Substitutions in a nanobody designed against a thioredoxin-like fold protein

The target was a bacterial thioredoxin-like fold domain-containing protein.

Target sequence: MPRNPQFEGSVHAPEFPRDSVWLNTAKPISIRELEGKIVLLDFWTYCCINCLHVLPELKTLERKYREELVVLGVHSGKFTTEKETASIASAIDRYEIEHPVINDHDFQVWQSCGIRAWPSFTLNNPMGRIVGTHSGEGI

Starting nanobody, numbered sequentially rather than by an antibody scheme: QVQLQESGGGLVQAGGSLRLSCAASGSTIGDGYAGWYRQAPGKQRELVAVIYGDKPYYADSVKGRFTISRDNAKNTVYLQMDSLRPEDTAVYYCNAYDSDYPTKKYWGQGTQVTVSS

All structures were predicted, and every binding outcome was computed from them rather than measured.

1. The first swap was Tyr101Ser, at a CDR3 position where the tyrosine had no consistent contact with the target. Predicted affinity rose, and the variant became the template for the next round. The serine found no regular partner either, so direct contacts did not explain the gain.

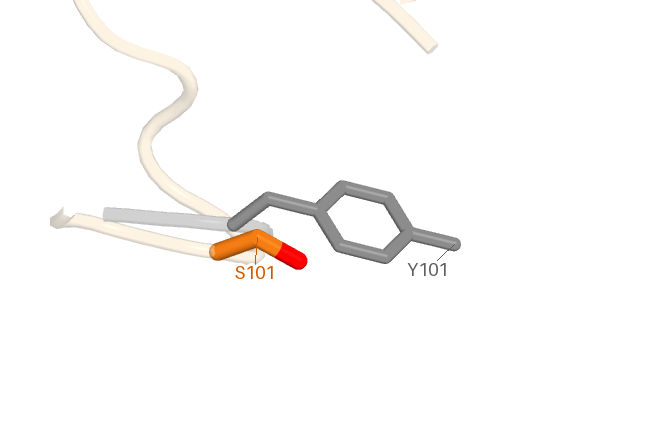
Tyr101Ser, with the old side chain in gray and the new in orange; target residues, otherwise blue, are too distant to appear. Dashes in these pictures mark polar contacts in a single prediction; the text follows the consensus of the predictions, so the two can differ.

2. Tyr57Leu in CDR2 was combined with Tyr97Lys and Thr103Val in CDR3. Tyr57 had rested against target Val21, Thr85 and Ala86, and Thr103 against target Pro100. Tyr97 had lain along the target loop from Asn24 to Ala26, hydrogen bonding to Asn24. Predicted affinity fell sharply, and the template was kept. The variant could not be placed reliably on the target, leaving its contacts unknown. Removing two interface rings was a plausible cause, but no single swap could be blamed.

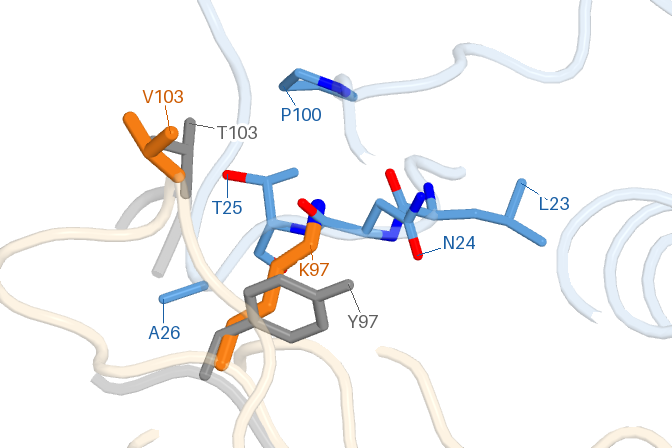
Tyr97Lys and Thr103Val, overlaid on the template's pose beside target Leu23 to Ala26 and Pro100.

3. Asp98Pro replaced a CDR3 aspartate that only grazed target Ala26. The swap was predicted to be severely damaging and was dropped. Proline was equally peripheral. Elsewhere, binder Tyr52 reached target Pro28 and binder Lys105 gained a hydrogen bond to target Asn24, while binder Val50 lost target Ala89. These scattered shifts did not readily account for so large a loss.

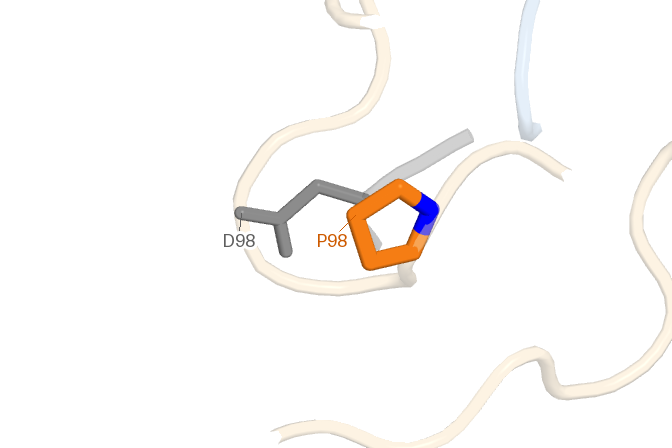
Asp98Pro, with no target residue near enough to be drawn.

4. Tyr97Phe, Asp100Ser and Lys104Arg were made together in CDR3. Of the old residues, only Tyr97 had consistently met the target, covering Asn24 to Ala26 and hydrogen bonding to Asn24. Predicted affinity was much higher, and all three swaps entered the template. Phe97 covered the same stretch without the hydrogen bond, while binder Lys105 gained one to target Asn24, as seen in the starting design. The tyrosine hydroxyl thus appeared dispensable, although the gain could not be divided among the swaps.

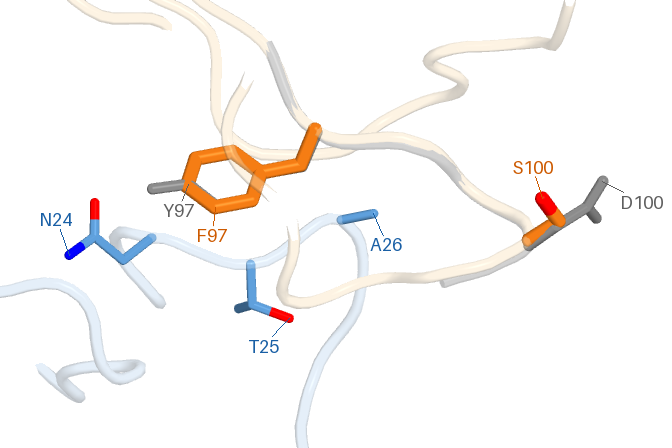
Tyr97Phe and Asp100Ser, shown with target Asn24, Thr25 and Ala26.

5. Asp98Pro was repeated on the new template, where the aspartate again lay at the edge of target Ala26. This time it was predicted to be tolerated, with no clear gain, and was not retained. Proline stayed marginal, while binder Gly32 lost its backbone hydrogen bond to target Ala26 and binder Pro102 its packing there. The contrast with round 3 suggested that the cost of proline depended on the surrounding CDR3 sequence.

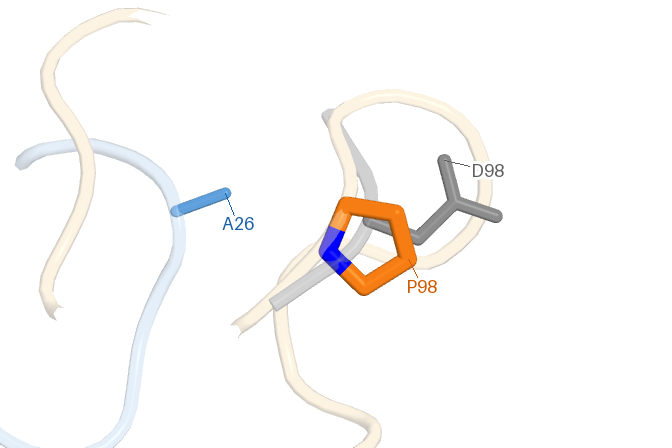
Asp98Pro beside target Ala26.

6. This round paired Tyr33Thr in CDR1 with Phe97Leu. Tyr33 had leaned on target Leu23 and Asn24 and shared a backbone hydrogen bond with target Thr25, while Phe97 had covered target Asn24 to Ala26. The pair was predicted to destabilize the complex, and the template stood. Thr33 kept the Leu23 contact and the backbone bond, adding hydrogen bonds to the target backbone at Trp22, Asn24 and Thr25. Leu97 touched the same residues as the ring had, and binder Val50 reached target Leu23. However, binder Pro102 lost its bond to target Thr25 and its packing against Ala26 and Lys27, so a loosened CDR3 may have outweighed the additions.

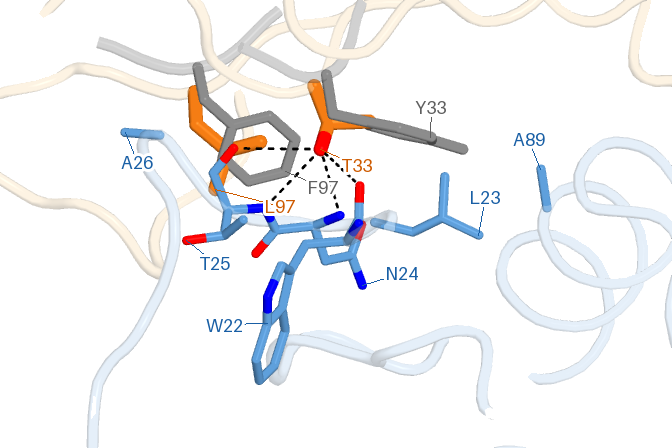
Tyr33Thr and Phe97Leu with target Trp22 to Ala26 and Ala89.

7. Tyr33Val, Val50Leu and Lys105Ile altered all three CDRs. Tyr33 had engaged target Leu23 to Thr25, Val50 had sat against Ala89 in the target helix, and Lys105 had hydrogen bonded to target Asn24. Predicted affinity was far lower, and none of the swaps was kept. Val33 retained only target Leu23, Leu50 merely brushed the helix, and Ile105 had no lasting partner. Binder Leu47 also lost target Ala89, and binder Tyr57 lost target Val21. The loss probably reflected a weaker hold on both loop and helix, since isoleucine cannot replace a side-chain hydrogen bond and the larger leucine may have fitted poorly.

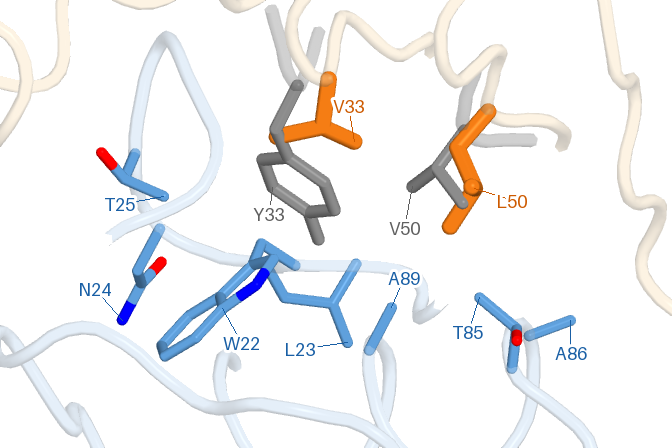
Tyr33Val and Val50Leu with target Trp22 to Thr25, Thr85, Ala86 and Ala89.

8. Tyr33Asp was introduced with Pro56Gly in CDR2. Tyr33 had contacted target Leu23 to Thr25, whereas Pro56 had no regular partner. The combination was predicted to be advantageous and became the template. Asp33 preserved the contact with target Leu23 and the backbone bond to Thr25, and added a hydrogen bond to the Asn24 backbone. Gly56 remained off the interface, binder Tyr57 lost target Val21, and binder Pro102 ceased packing against target Ala26. A short hydrogen-bond acceptor may suit this exposed backbone, but threonine had also bonded there in a poorer variant, and added flexibility from glycine could have contributed.

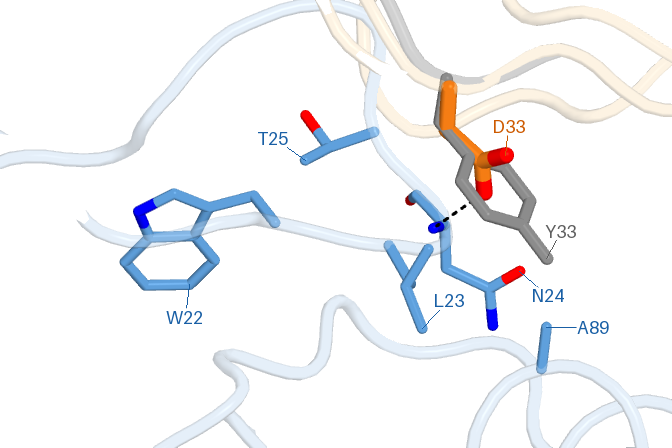
Tyr33Asp with target Trp22 to Thr25 and Ala89.

9. The next swaps were Gly32Pro in CDR1 and Tyr52Phe in CDR2. Gly32 had formed a backbone hydrogen bond with target Ala26, and Tyr52 had rested on target Val21 and Trp22. Predicted affinity fell steeply, so the template was unchanged. Pro32 pressed against target Ala26 to Pro28 without that bond, and neighboring binder Asp33 lost its backbone bond to target Thr25. Phe52 kept the tyrosine's partners and added target Pro28, and binder Pro102 again packed against target Ala26. Proline, which lacks an amide hydrogen and restricts the backbone, probably disrupted the pairing between CDR1 and the target loop, though Phe52 could not be cleared.

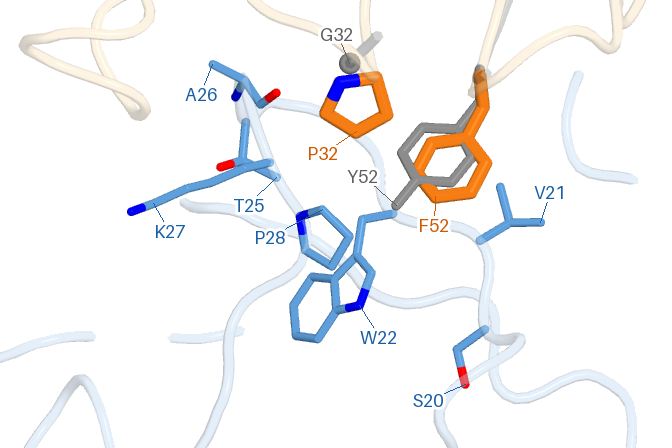
Gly32Pro and Tyr52Phe with target Ser20 to Trp22 and Thr25 to Pro28.

10. Tyr52Phe, Tyr57Pro and Tyr58Phe replaced three CDR2 tyrosines. Tyr52 had contacted target Val21 and Trp22, Tyr57 had lain on target Thr85 and Ala86, and Tyr58 had just reached Ala86. The set was predicted to destabilize the complex greatly and was discarded. Pro57 made no sustained contact, and Phe58 instead covered target Val21, Thr85 and Ala86. Phe52 added target Lys27 and Pro28, and binder Lys55 met target Asp19 and Val21. This pattern suggested an unfavorable rearrangement of CDR2, possibly driven by the proline.

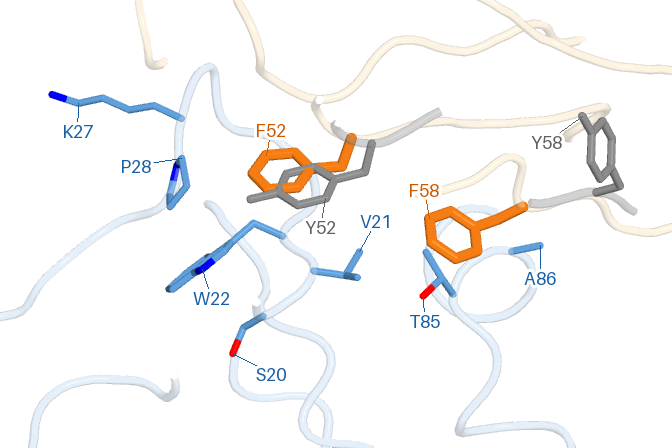
Tyr52Phe and Tyr58Phe with target Ser20 to Trp22, Lys27, Pro28, Thr85 and Ala86.

11. Asp98Glu lengthened the acidic side chain that skirted target Ala26. Predicted affinity held level, and the template kept its aspartate. Glutamate came no more into play, although binder Pro102 regained its packing against target Ala26. A conservative change at the rim apparently had little to act on.

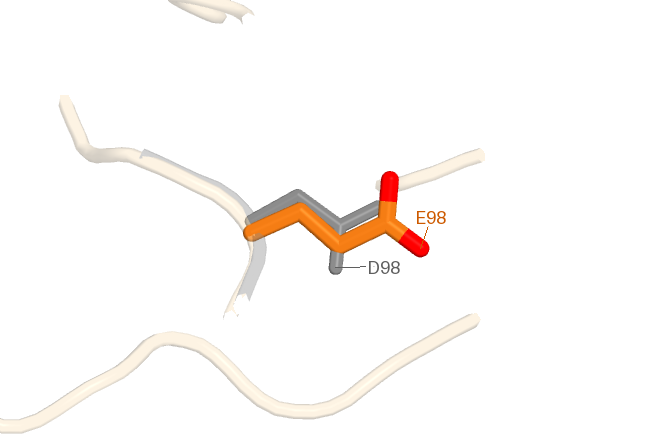
Asp98Glu, with no target residue within drawing range.

12. Tyr52Pro removed the ring that lay against target Val21 and Trp22. The swap was predicted to be tolerated, but brought no advantage and was not adopted. Pro52 touched target Val21 and Leu23, and binder Pro102 settled against target Ala26. One nonpolar contact may have substituted for another, making an aromatic ring unnecessary here.

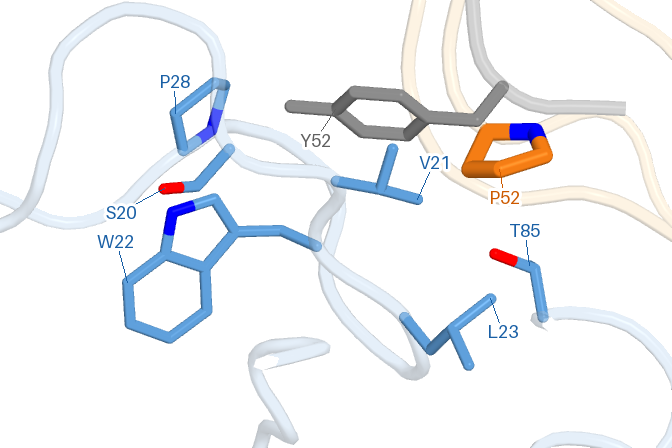
Tyr52Pro with target Ser20 to Leu23, Pro28 and Thr85.

13. Asp33Gly, Tyr52Ala and Thr103Pro were tested together. Asp33 had touched target Leu23 and bonded to the backbone of Asn24 and Thr25, Tyr52 had covered target Val21 and Trp22, and Thr103 had met target Pro100. Predicted affinity was lower, and the template remained. Gly33 kept only the Thr25 bond, and Ala52 scarcely reached the tyrosine's partners. Pro103 added target Thr25 and binder Tyr57 regained target Val21, but binder Pro102 lost its backbone bonds to target Thr25 and Ala26, and binder Phe97 lost Ala26. Either the shortened side chains or a distorted CDR3 backbone could have been responsible.

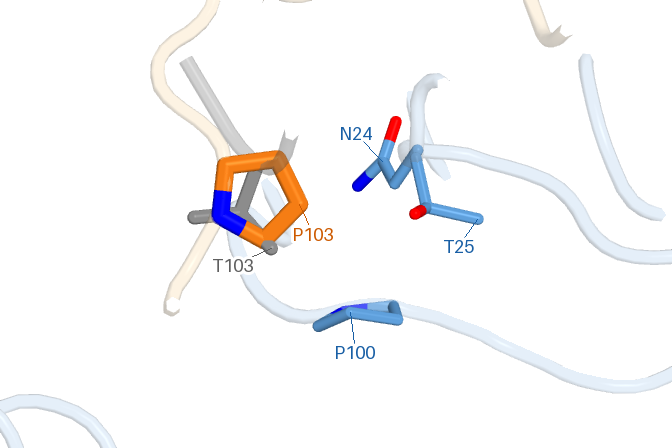
Thr103Pro with target Asn24, Thr25 and Pro100.

14. Asp98Met and Ser99Ile placed hydrophobic side chains at two CDR3 positions that had only glancing contact with target Ala26. Predicted affinity was essentially unchanged, and neither was carried forward. Both new residues stayed on the fringe, presumably burying too little surface to matter.

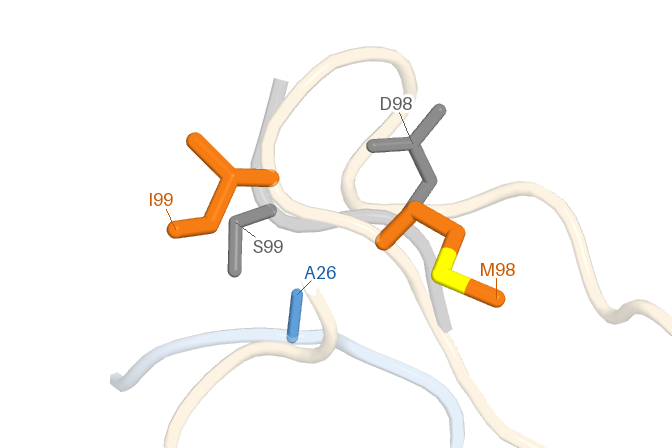
Asp98Met and Ser99Ile near target Ala26.

15. Tyr52Trp enlarged the ring on target Val21 and Trp22, while Phe97Tyr restored a hydroxyl to the ring on target Asn24 to Ala26. The pair was predicted to be neutral, leaving the template in place. Trp52 additionally reached target Thr25, Lys27 and Pro28 and hydrogen bonded to the Ser20 backbone. Binder Tyr57 recovered target Val21, and binder Lys63 formed a salt bridge with target Glu84. Tyr97 bonded to target Asn24 as binder Lys105 let go, which may have been an even exchange. The contacts did not explain why the broader interface brought no gain.

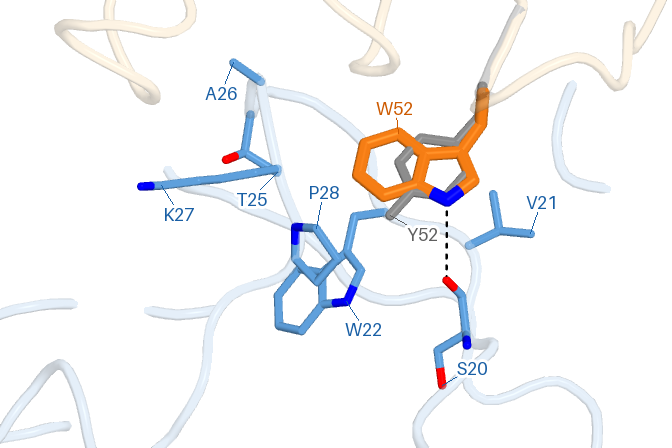
Tyr52Trp with target Ser20 to Trp22 and Thr25 to Pro28.

16. Tyr58Phe, now alone, removed the hydroxyl from a residue lightly touching target Ala86. Predicted affinity stayed about the same, and the tyrosine was retained. Phe58 was similarly peripheral, suggesting that this swap by itself had not caused the loss in round 10.

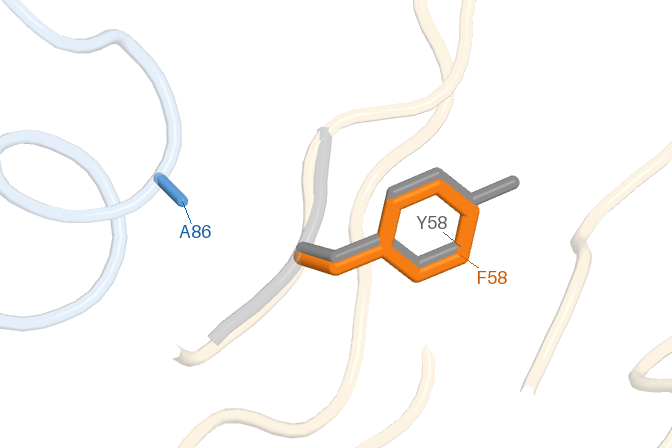
Tyr58Phe beside target Ala86.

The best design was the template from round 8, carrying Tyr33Asp, Pro56Gly, Tyr97Phe, Asp100Ser, Tyr101Ser and Lys104Arg. Its predicted affinity was far higher than that of the starting nanobody, and its interface was modelled with confidence.

Final sequence: QVQLQESGGGLVQAGGSLRLSCAASGSTIGDGDAGWYRQAPGKQRELVAVIYGDKGYYADSVKGRFTISRDNAKNTVYLQMDSLRPEDTAVYYCNAFDSSSPTRKYWGQGTQVTVSS

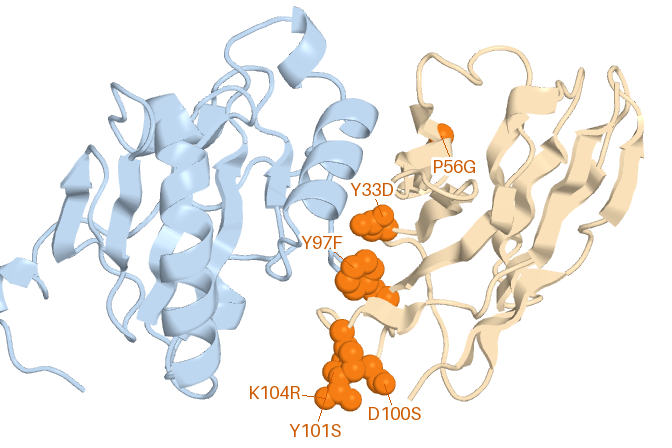
The final complex, with the target in pale blue, the binder in pale orange and the side chains changed from the start as orange spheres.

Overall, the predictions favored a binder that paired with the backbone of target Thr25 and Ala26 through its own Gly32, Asp33 and Pro102. Around that pairing, the best design placed a short acceptor at position 33 against target Leu23 and Asn24, an aromatic ring at 97 across the loop, and a hydrogen-bond donor, Lys105, at target Asn24. On the target helix, nonpolar binder Leu47 and Val50 and aromatic Tyr57 covered the small residues Thr85, Ala86, Ala89 and Ser90. Binder Tyr37 and Arg45 met target Asp93, the latter through a salt bridge, although these framework positions and Leu47 were never varied.

The predictions disfavored variants with proline at binder position 32, 57 or 103, without the ring at 57 or 97, or with Val50 enlarged and Lys105 made hydrophobic, though each change was tested only alongside others. Binder position 52 accepted proline or tryptophan, and peripheral positions 58, 98 and 99 offered no gain, with proline at 98 severely damaging in one background. Extra contacts alone did not raise predicted affinity, and variants that broke backbone hydrogen bonds to the target loop usually fared worse.